Student: The target is a zinc finger CHC2-type domain-containing protein: MSFSKSKPSNYVTKEQIERARNVDMVEFLERTEGFSVKKSGNGYRCDVHDSLFITNDRKGWYWNSRDEGGNNAIAFCMKIYGQSFTEAVKSLCGDI

The starting nanobody, numbered sequentially along its chain, is: EVQLVESGGGLVQAGGSLRLSCVASGITSSLFSMAWYRQPPGNERDWVATIRFLRTEYADSVKGRFTVSRDNAKNTLYLQMNSLEPEDTATYYCWDMRREIWGQGTLVTVSS

Folding the sequences together gives this model.
């Protein structure tokens, strides 16, 4: 399979990746899903999905009932929403 | 620029069905949280349904009769409307919640 060298219309930049990696999971879930996410112990829990935990730094997550987890919102979009890496980064950064 | 274009409206008898489409163009990322609103003649725009990735919500007046869905491969939002009533007569609009943009609307007329 040859690699395409056409214009990079579907590429994401390093800046977009870094911005996406640092998305606040609490704000993201509230904005995107409308979840109520509240402080719980050493982190945060979603009131609608109480098996979904967000780490204290608001970046990592695990979802016990789904046996899924990740270190950032990109992992969430990929594992939970089924997005590709590029889709996830673009979704988290908006239309840049 | 991003634009939303609704289609599928028309005249239908009470008890009938219609499927509305909302196609996004100029988009560089997936559709996210989207909604349908409707504006009956001479009235305010009312919320109908919201679709997110993990949940869908409906106004009480349409629960069980309307179903919202999405095809992200086509950047298209759908509203399946069953058991239509004259009170469902309105211009239907899609709304992209993150981008805060409206479509142009598609007219649905339900005759008794």
């Amino acid at each position: 399979m040859s690699f395409s060298k056409s214009k990079p219309s579907n590429y994401v930049t390093k800046e977009q990746i870094e911005r996406a990696r640092n998305v606040d999971m609490v704000e993201f879930l509230e904005r995107t899903e409308g979840f109520s996410v509240k402080k719980s112990g050493n982190g945060y829990r979603c009131d609608v999905h109480d098996s979904l935990f967000i780490t204290n730094d608001r970046k990592g997550w695990y979802w016990n009932s789904r046996d899924e987890g990740g270190n950032n919102a990109i992992a969430f979009c990929m594992k939970i929403y089924g997005q590709s890496f590029t889709e996830a980064v673009k979704s988290l950064c908006g239309d840049i | 620029e991003v634009q939303l274009v609704e289609s599928g409206g028309g005249l239908v008898q009470a008890g009938g069905s219609l499927r509305l489409s909302c196609v996004a163009s100029g988009i560089t990322s997936s559709l996210f949280s989207m909604a349908w609103y409707r504006q009956p003649p001479g009235n305010e725009r009312d919320w109908v349904a919201t679709i997110r990735f993990l949940r869908t919500e409906y106004a009480d007046s349409v629960k069980g009769r309307f179903t919202v869905s999405r095809d992200n491969a086509k950047n298209t939002l759908y509203l399946q409307m069953n058991s239509l009533e004259p009170e469902d007569t309105a211009t239907y609009y899609c709304w992209d919640m993150r981008r805060e943009i409206w479509g142009q609307g598609t007219l649905v007329t339900v005759s008794s």

Tutor: All structures and binding changes here are computed predictions, and none is confirmed by measurement.

Student: What does F53M+R98Y do to the nanobody in the first round?

Tutor: The modelled interface improves, and this becomes the parent sequence. In CDR3, R98 hydrogen-bonds to the backbone of target S91. Y98 instead lies against target F28, R31, T32 and L92, with hydrogen bonds to R31 and the L92 backbone. In CDR2, M53 rests on target Y81 as F53 does. An aromatic ring plausibly suits the partly hydrophobic patch beneath position 98, but the mutations arrive together, so neither can take sole credit.

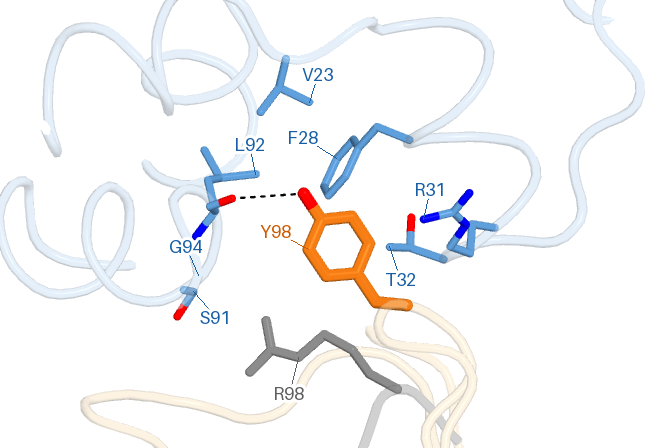
R98Y is shown with the old side chain gray, the new one orange, and target residues including F28, R31, T32 and L92 blue. Here and below, any dashes link polar atoms that lie close in one sampled model; a bond that most other predictions lack is treated as absent in the text.

Student: What about S29Y, in CDR1?

Tutor: It improves the modelled interface and joins the parent sequence. Serine touches target K90 and S91, hydrogen-bonding to the latter. Tyrosine gives up that bond but extends across target G94 and D95, while binder T28 gains contacts with target K90 and D95. The broad ring probably helps by covering both the helix and the following loop.

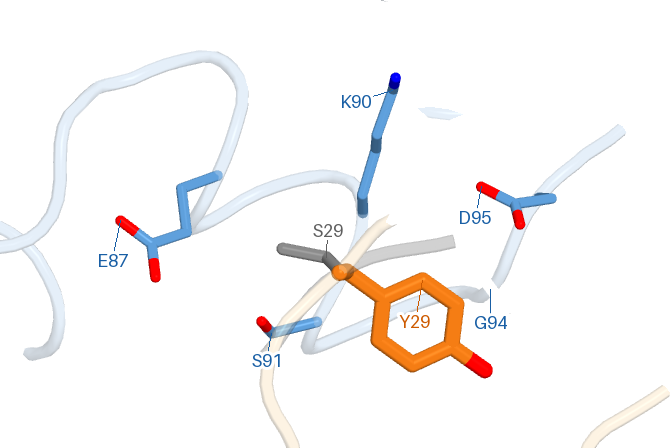
S29Y is shown beside target K90, S91, G94 and D95.

Student: And Y29R+L54F?

Tutor: The modelled interface deteriorates sharply, so the parent sequence stays. In the parent, Y29 covers that helix and loop, and L54 in CDR2 nestles against target E33, W63, I80 and Y81. The variant cannot be placed reliably on the target, leaving its contacts unknown and the blame unassigned.

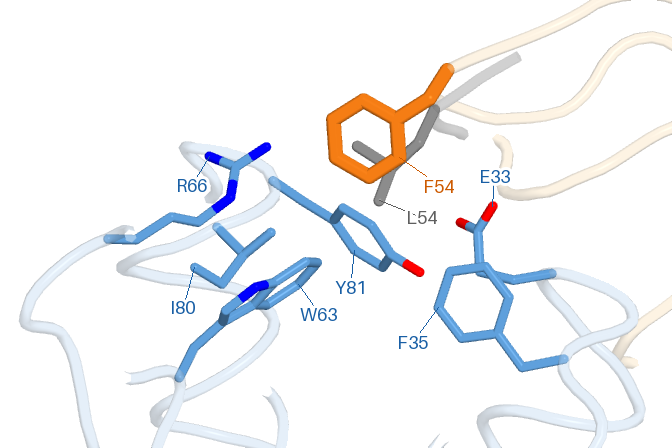
L54F is shown with target E33, W63, I80 and Y81.

Student: How does S30T+S33Q fare in CDR1?

Tutor: It brings a large deterioration in the modelled interface and is dropped. T30 keeps serine's hydrogen bonds to target E87 and S91. Binder S33, however, sits against target T32 and bonds to its backbone, whereas Q33 only grazes target R31 and T32. Glutamine may be too long for that close approach, though this round does not isolate it.

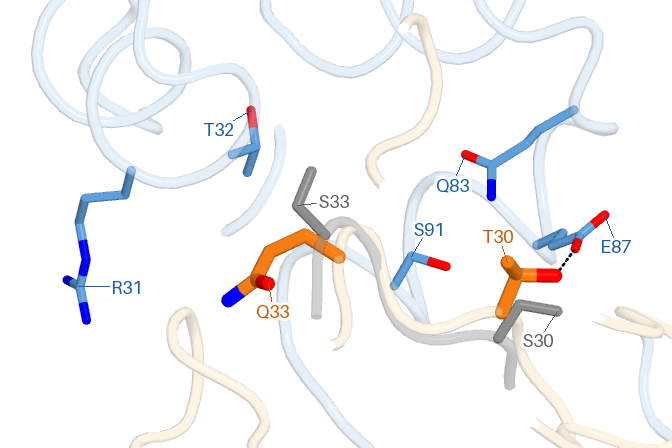
S30T+S33Q is shown with target R31, T32, E87 and S91.

Student: What happens with T28K+L54M?

Tutor: The modelled interface deteriorates, and neither mutation is kept. T28 in CDR1 hydrogen-bonds to target K90 and D95, while lysine merely brushes K90, a like charge. M54 retains leucine's partners and adds target F35. The lost threonine bonds seem the likelier cause, although methionine could contribute.

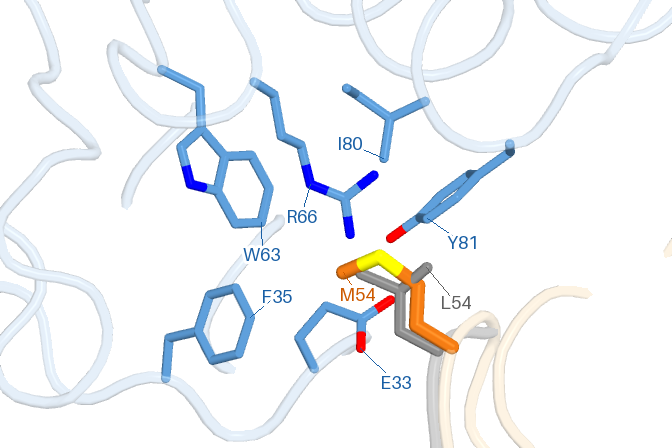
L54M is shown among target E33, F35, W63, I80 and Y81.

Student: What does S30R do?

Tutor: The modelled interface is essentially unchanged, so the parent sequence keeps serine. Arginine replaces the hydrogen bond to target E87 with a salt bridge and packing, and its backbone still bonds to target S91. The costs of desolvating the charges and ordering a long side chain may cancel the attraction.

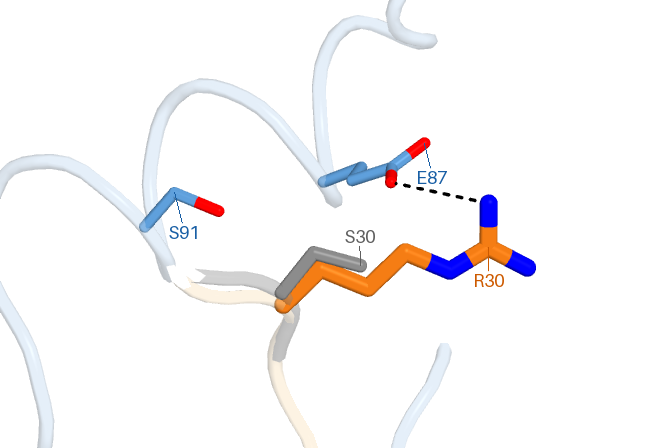
S30R is shown beside target E87 and S91.

Student: And S33G+M53H?

Tutor: This pair makes the modelled interface deteriorate and is set aside. Glycine has no side chain, and serine's hydrogen bond and packing with target T32 disappear. H53 still touches target Y81, as methionine does. That suggests the small hydroxyl matters, though a more polar residue at binder position 53 may also cost something.

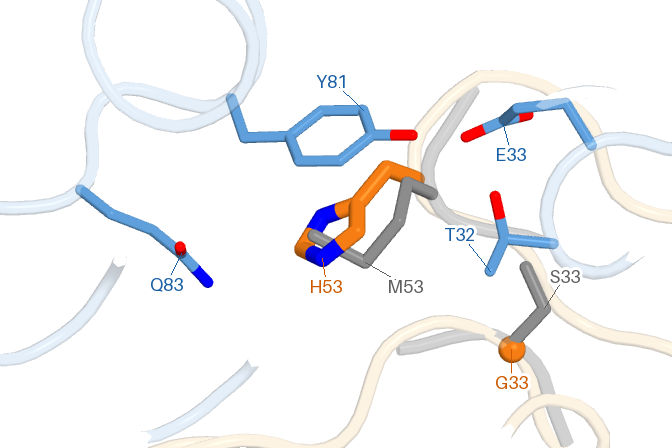
S33G+M53H is shown with target T32, E33 and Y81.

Student: What comes of Y29L?

Tutor: The modelled interface deteriorates greatly, and tyrosine stays. Leucine touches target E87 in place of K90, S91, G94 and D95. Its binder neighbours T28 and S30 also lose hydrogen bonds to target K90 and E87, respectively. Hydrophobicity alone apparently cannot replace tyrosine's shape and reach.

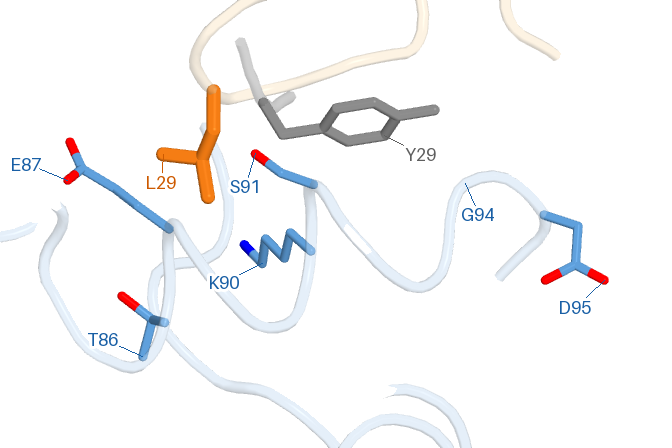
Y29L is shown with target E87, K90, S91, G94 and D95.

Student: How about Y98D?

Tutor: The modelled interface deteriorates severely, so the mutation is rejected. Aspartate forms a salt bridge with target R31 but abandons tyrosine's packing against target F28, T32 and L92. A charge pair seems poor compensation for uncovering that patch.

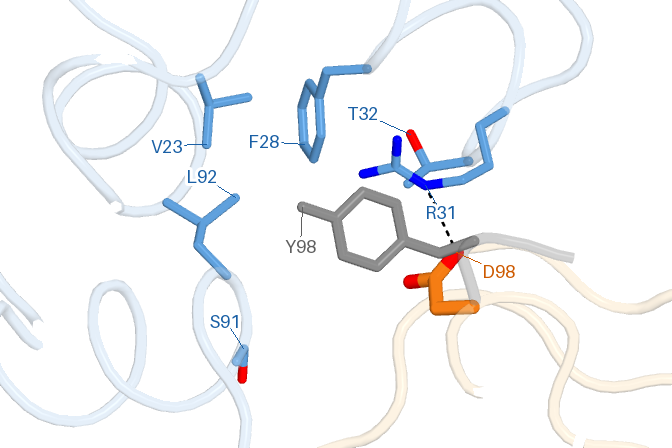
Y98D is shown with target F28, R31, T32 and L92.

Student: What is the result of Y29K?

Tutor: A large deterioration in the modelled interface leaves the parent sequence as it is. Lysine finds no lasting contact where tyrosine spans the helix and loop, and binder T28 loses its bond to target K90. A flexible, positive side chain is probably ill suited to lying beside that target lysine.

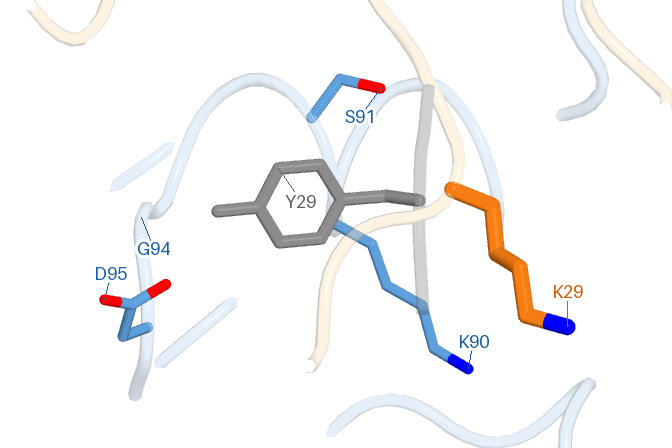
Y29K is shown beside target K90, S91, G94 and D95.

Student: And L54Y?

Tutor: Here the modelled interface deteriorates, and leucine is retained. Tyrosine keeps contact with target E33 and Y81 but loses W63 and I80. Compact, branched leucine likely fits against those hydrophobic residues better than a long, flat ring does.

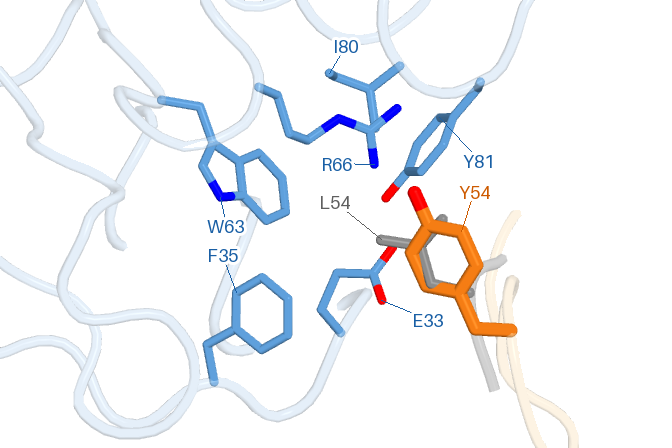
L54Y is shown among target E33, W63, I80 and Y81.

Student: What does Y98P do?

Tutor: It causes the modelled interface to deteriorate steeply and is discarded. Proline makes no persistent contact, so tyrosine's packing and its hydrogen bonds to target R31 and L92 vanish. Binder T28 also loses its bonds to target K90 and D95. Proline lacks both an aromatic ring and a backbone NH, and either absence could matter.

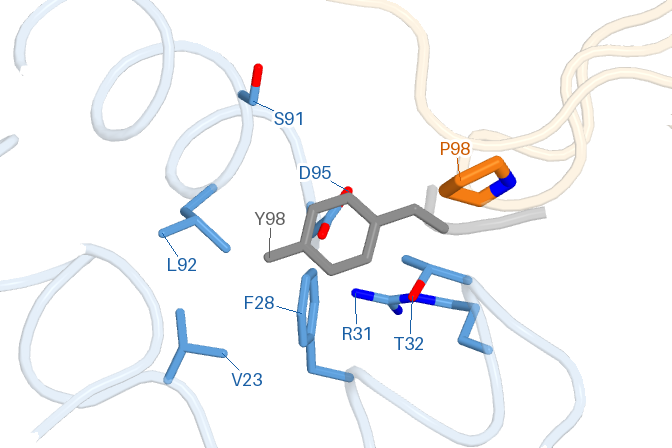
Y98P is shown with target F28, R31, T32 and L92.

Student: How does R99F fare in CDR3?

Tutor: The modelled interface holds about level, and the parent sequence keeps arginine. Phenylalanine trades a hydrogen bond to the backbone of target S91 for packing against target C93 and G94, while binder T28 loses its hold on target D95. The gains and losses may simply balance.

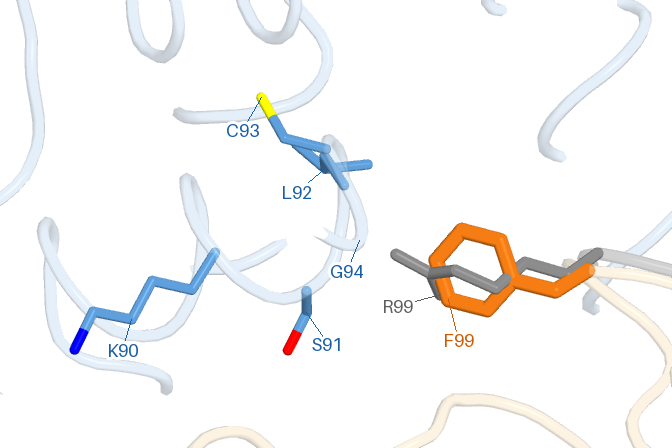
R99F is shown beside target S91, C93 and G94.

Student: What about M97P, in the same loop?

Tutor: The modelled interface improves, and P97 enters the parent sequence. Both residues only skim target R31, so their own contacts do not explain the result. Elsewhere, binder R52 gains a hydrogen bond to the backbone of target R31, and binder R55 bonds to the backbone of target G34 and leans on F35. Proline may restrain CDR3 in a way that helps the nanobody settle.

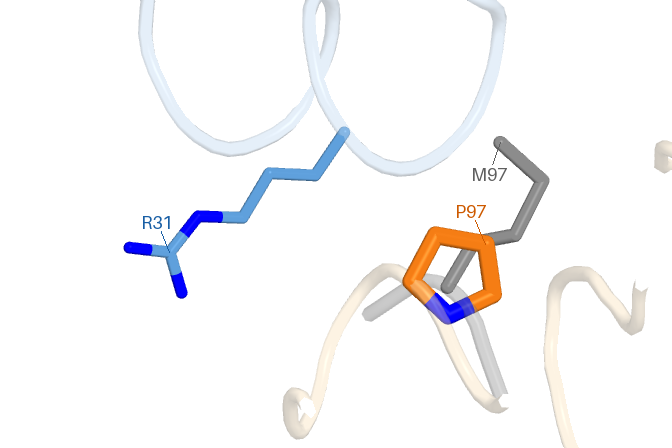
M97P is shown near target R31.

Student: And F32I+S33T, in CDR1?

Tutor: With these the modelled interface deteriorates, so both are dropped. Binder F32 fits among target F28, T32, C77, Y81, S91 and L92, and the smaller isoleucine no longer reaches C77 or L92. Binder T33 preserves serine's contacts with target T32, but binder R52 and R55 lose some bonds to the target backbone. Poorer filling of the hydrophobic site is a reasonable guess, though the mutations are not separated.

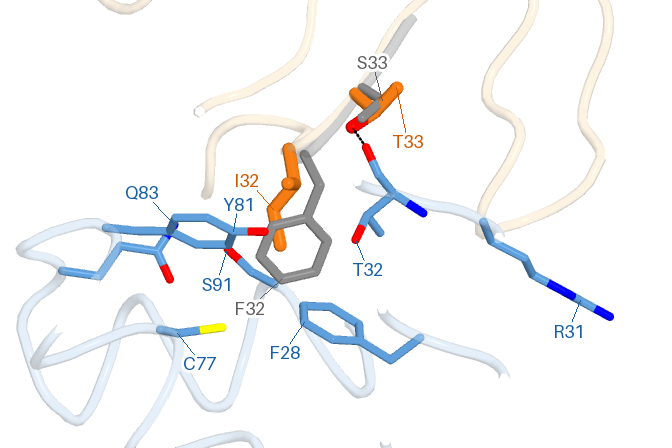
F32I+S33T is shown with target F28, T32, C77, Y81 and S91.

Student: What happens with Y29S?

Tutor: The modelled interface deteriorates, and tyrosine remains. Serine still touches target K90 and S91 and hydrogen-bonds to D95, but the ring's packing over G94 and D95 is gone. This agrees with the earlier round that makes the opposite mutation.

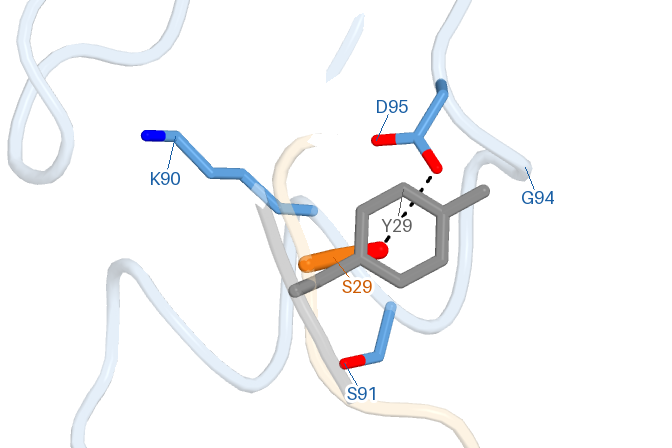
Y29S is shown beside target K90, S91, G94 and D95.

Student: What does S30T+R52D do?

Tutor: The modelled interface deteriorates drastically, and the parent sequence stands. In the parent, the S30 backbone bonds to target S91, while R52 in CDR2 bonds to the backbone of target R31, T32 and E33. The variant has no dependable bound arrangement. Aspartate cannot donate arginine's hydrogen bonds and might repel target E33, but S30T is never tried alone and cannot be cleared.

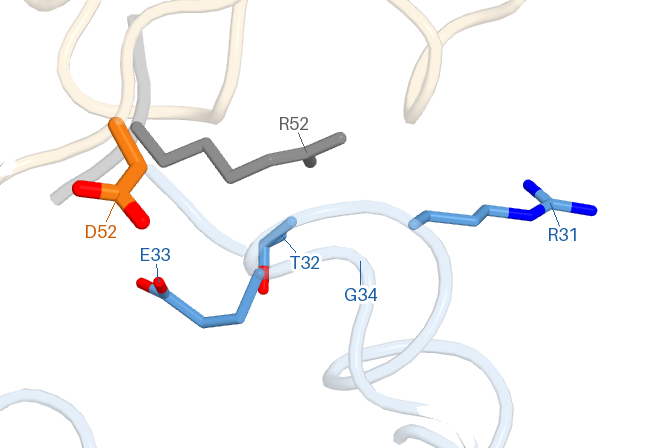
R52D is shown with the variant laid onto the parent's pose, beside target R31, T32, E33 and G34.

Student: Which design comes out best overall?

Tutor: The one carrying S29Y+F53M+M97P+R98Y, whose interface is confidently modelled and greatly improved over the start: EVQLVESGGGLVQAGGSLRLSCVASGITYSLFSMAWYRQPPGNERDWVATIRMLRTEYADSVKGRFTVSRDNAKNTLYLQMNSLEPEDTATYYCWDPYREIWGQGTLVTVSS

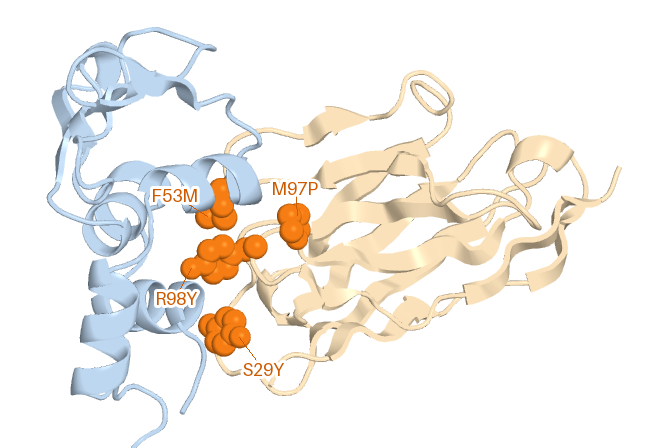
The whole final complex is shown with the target pale blue, the binder pale orange, and side chains that differ from the start as orange spheres.

Student: So what does this target want from a binder?

Tutor: The predictions favor aromatic side chains at binder positions 32 and 98, covering the patch around target F28, T32 and L92, and tyrosine at binder position 29, reaching from target K90 to D95. In CDR2 they favor leucine at 54 against target W63 and I80, with M53 accommodated on target Y81. Proline is preferred at binder position 97, perhaps for loop shape.

Around that packing, the favored design places hydrogen-bonding side chains: binder T28 toward target K90 and D95, and the binder's small S33 and long R52 and R55 toward the target backbone from R31 to G34. Binder positions 30 and 99 tolerate arginine and phenylalanine, respectively, without predicted gain. The predictions argue against leucine, lysine or serine at binder position 29, tyrosine at 54, and aspartate or proline at 98, where even a new salt bridge does not make up for the lost ring.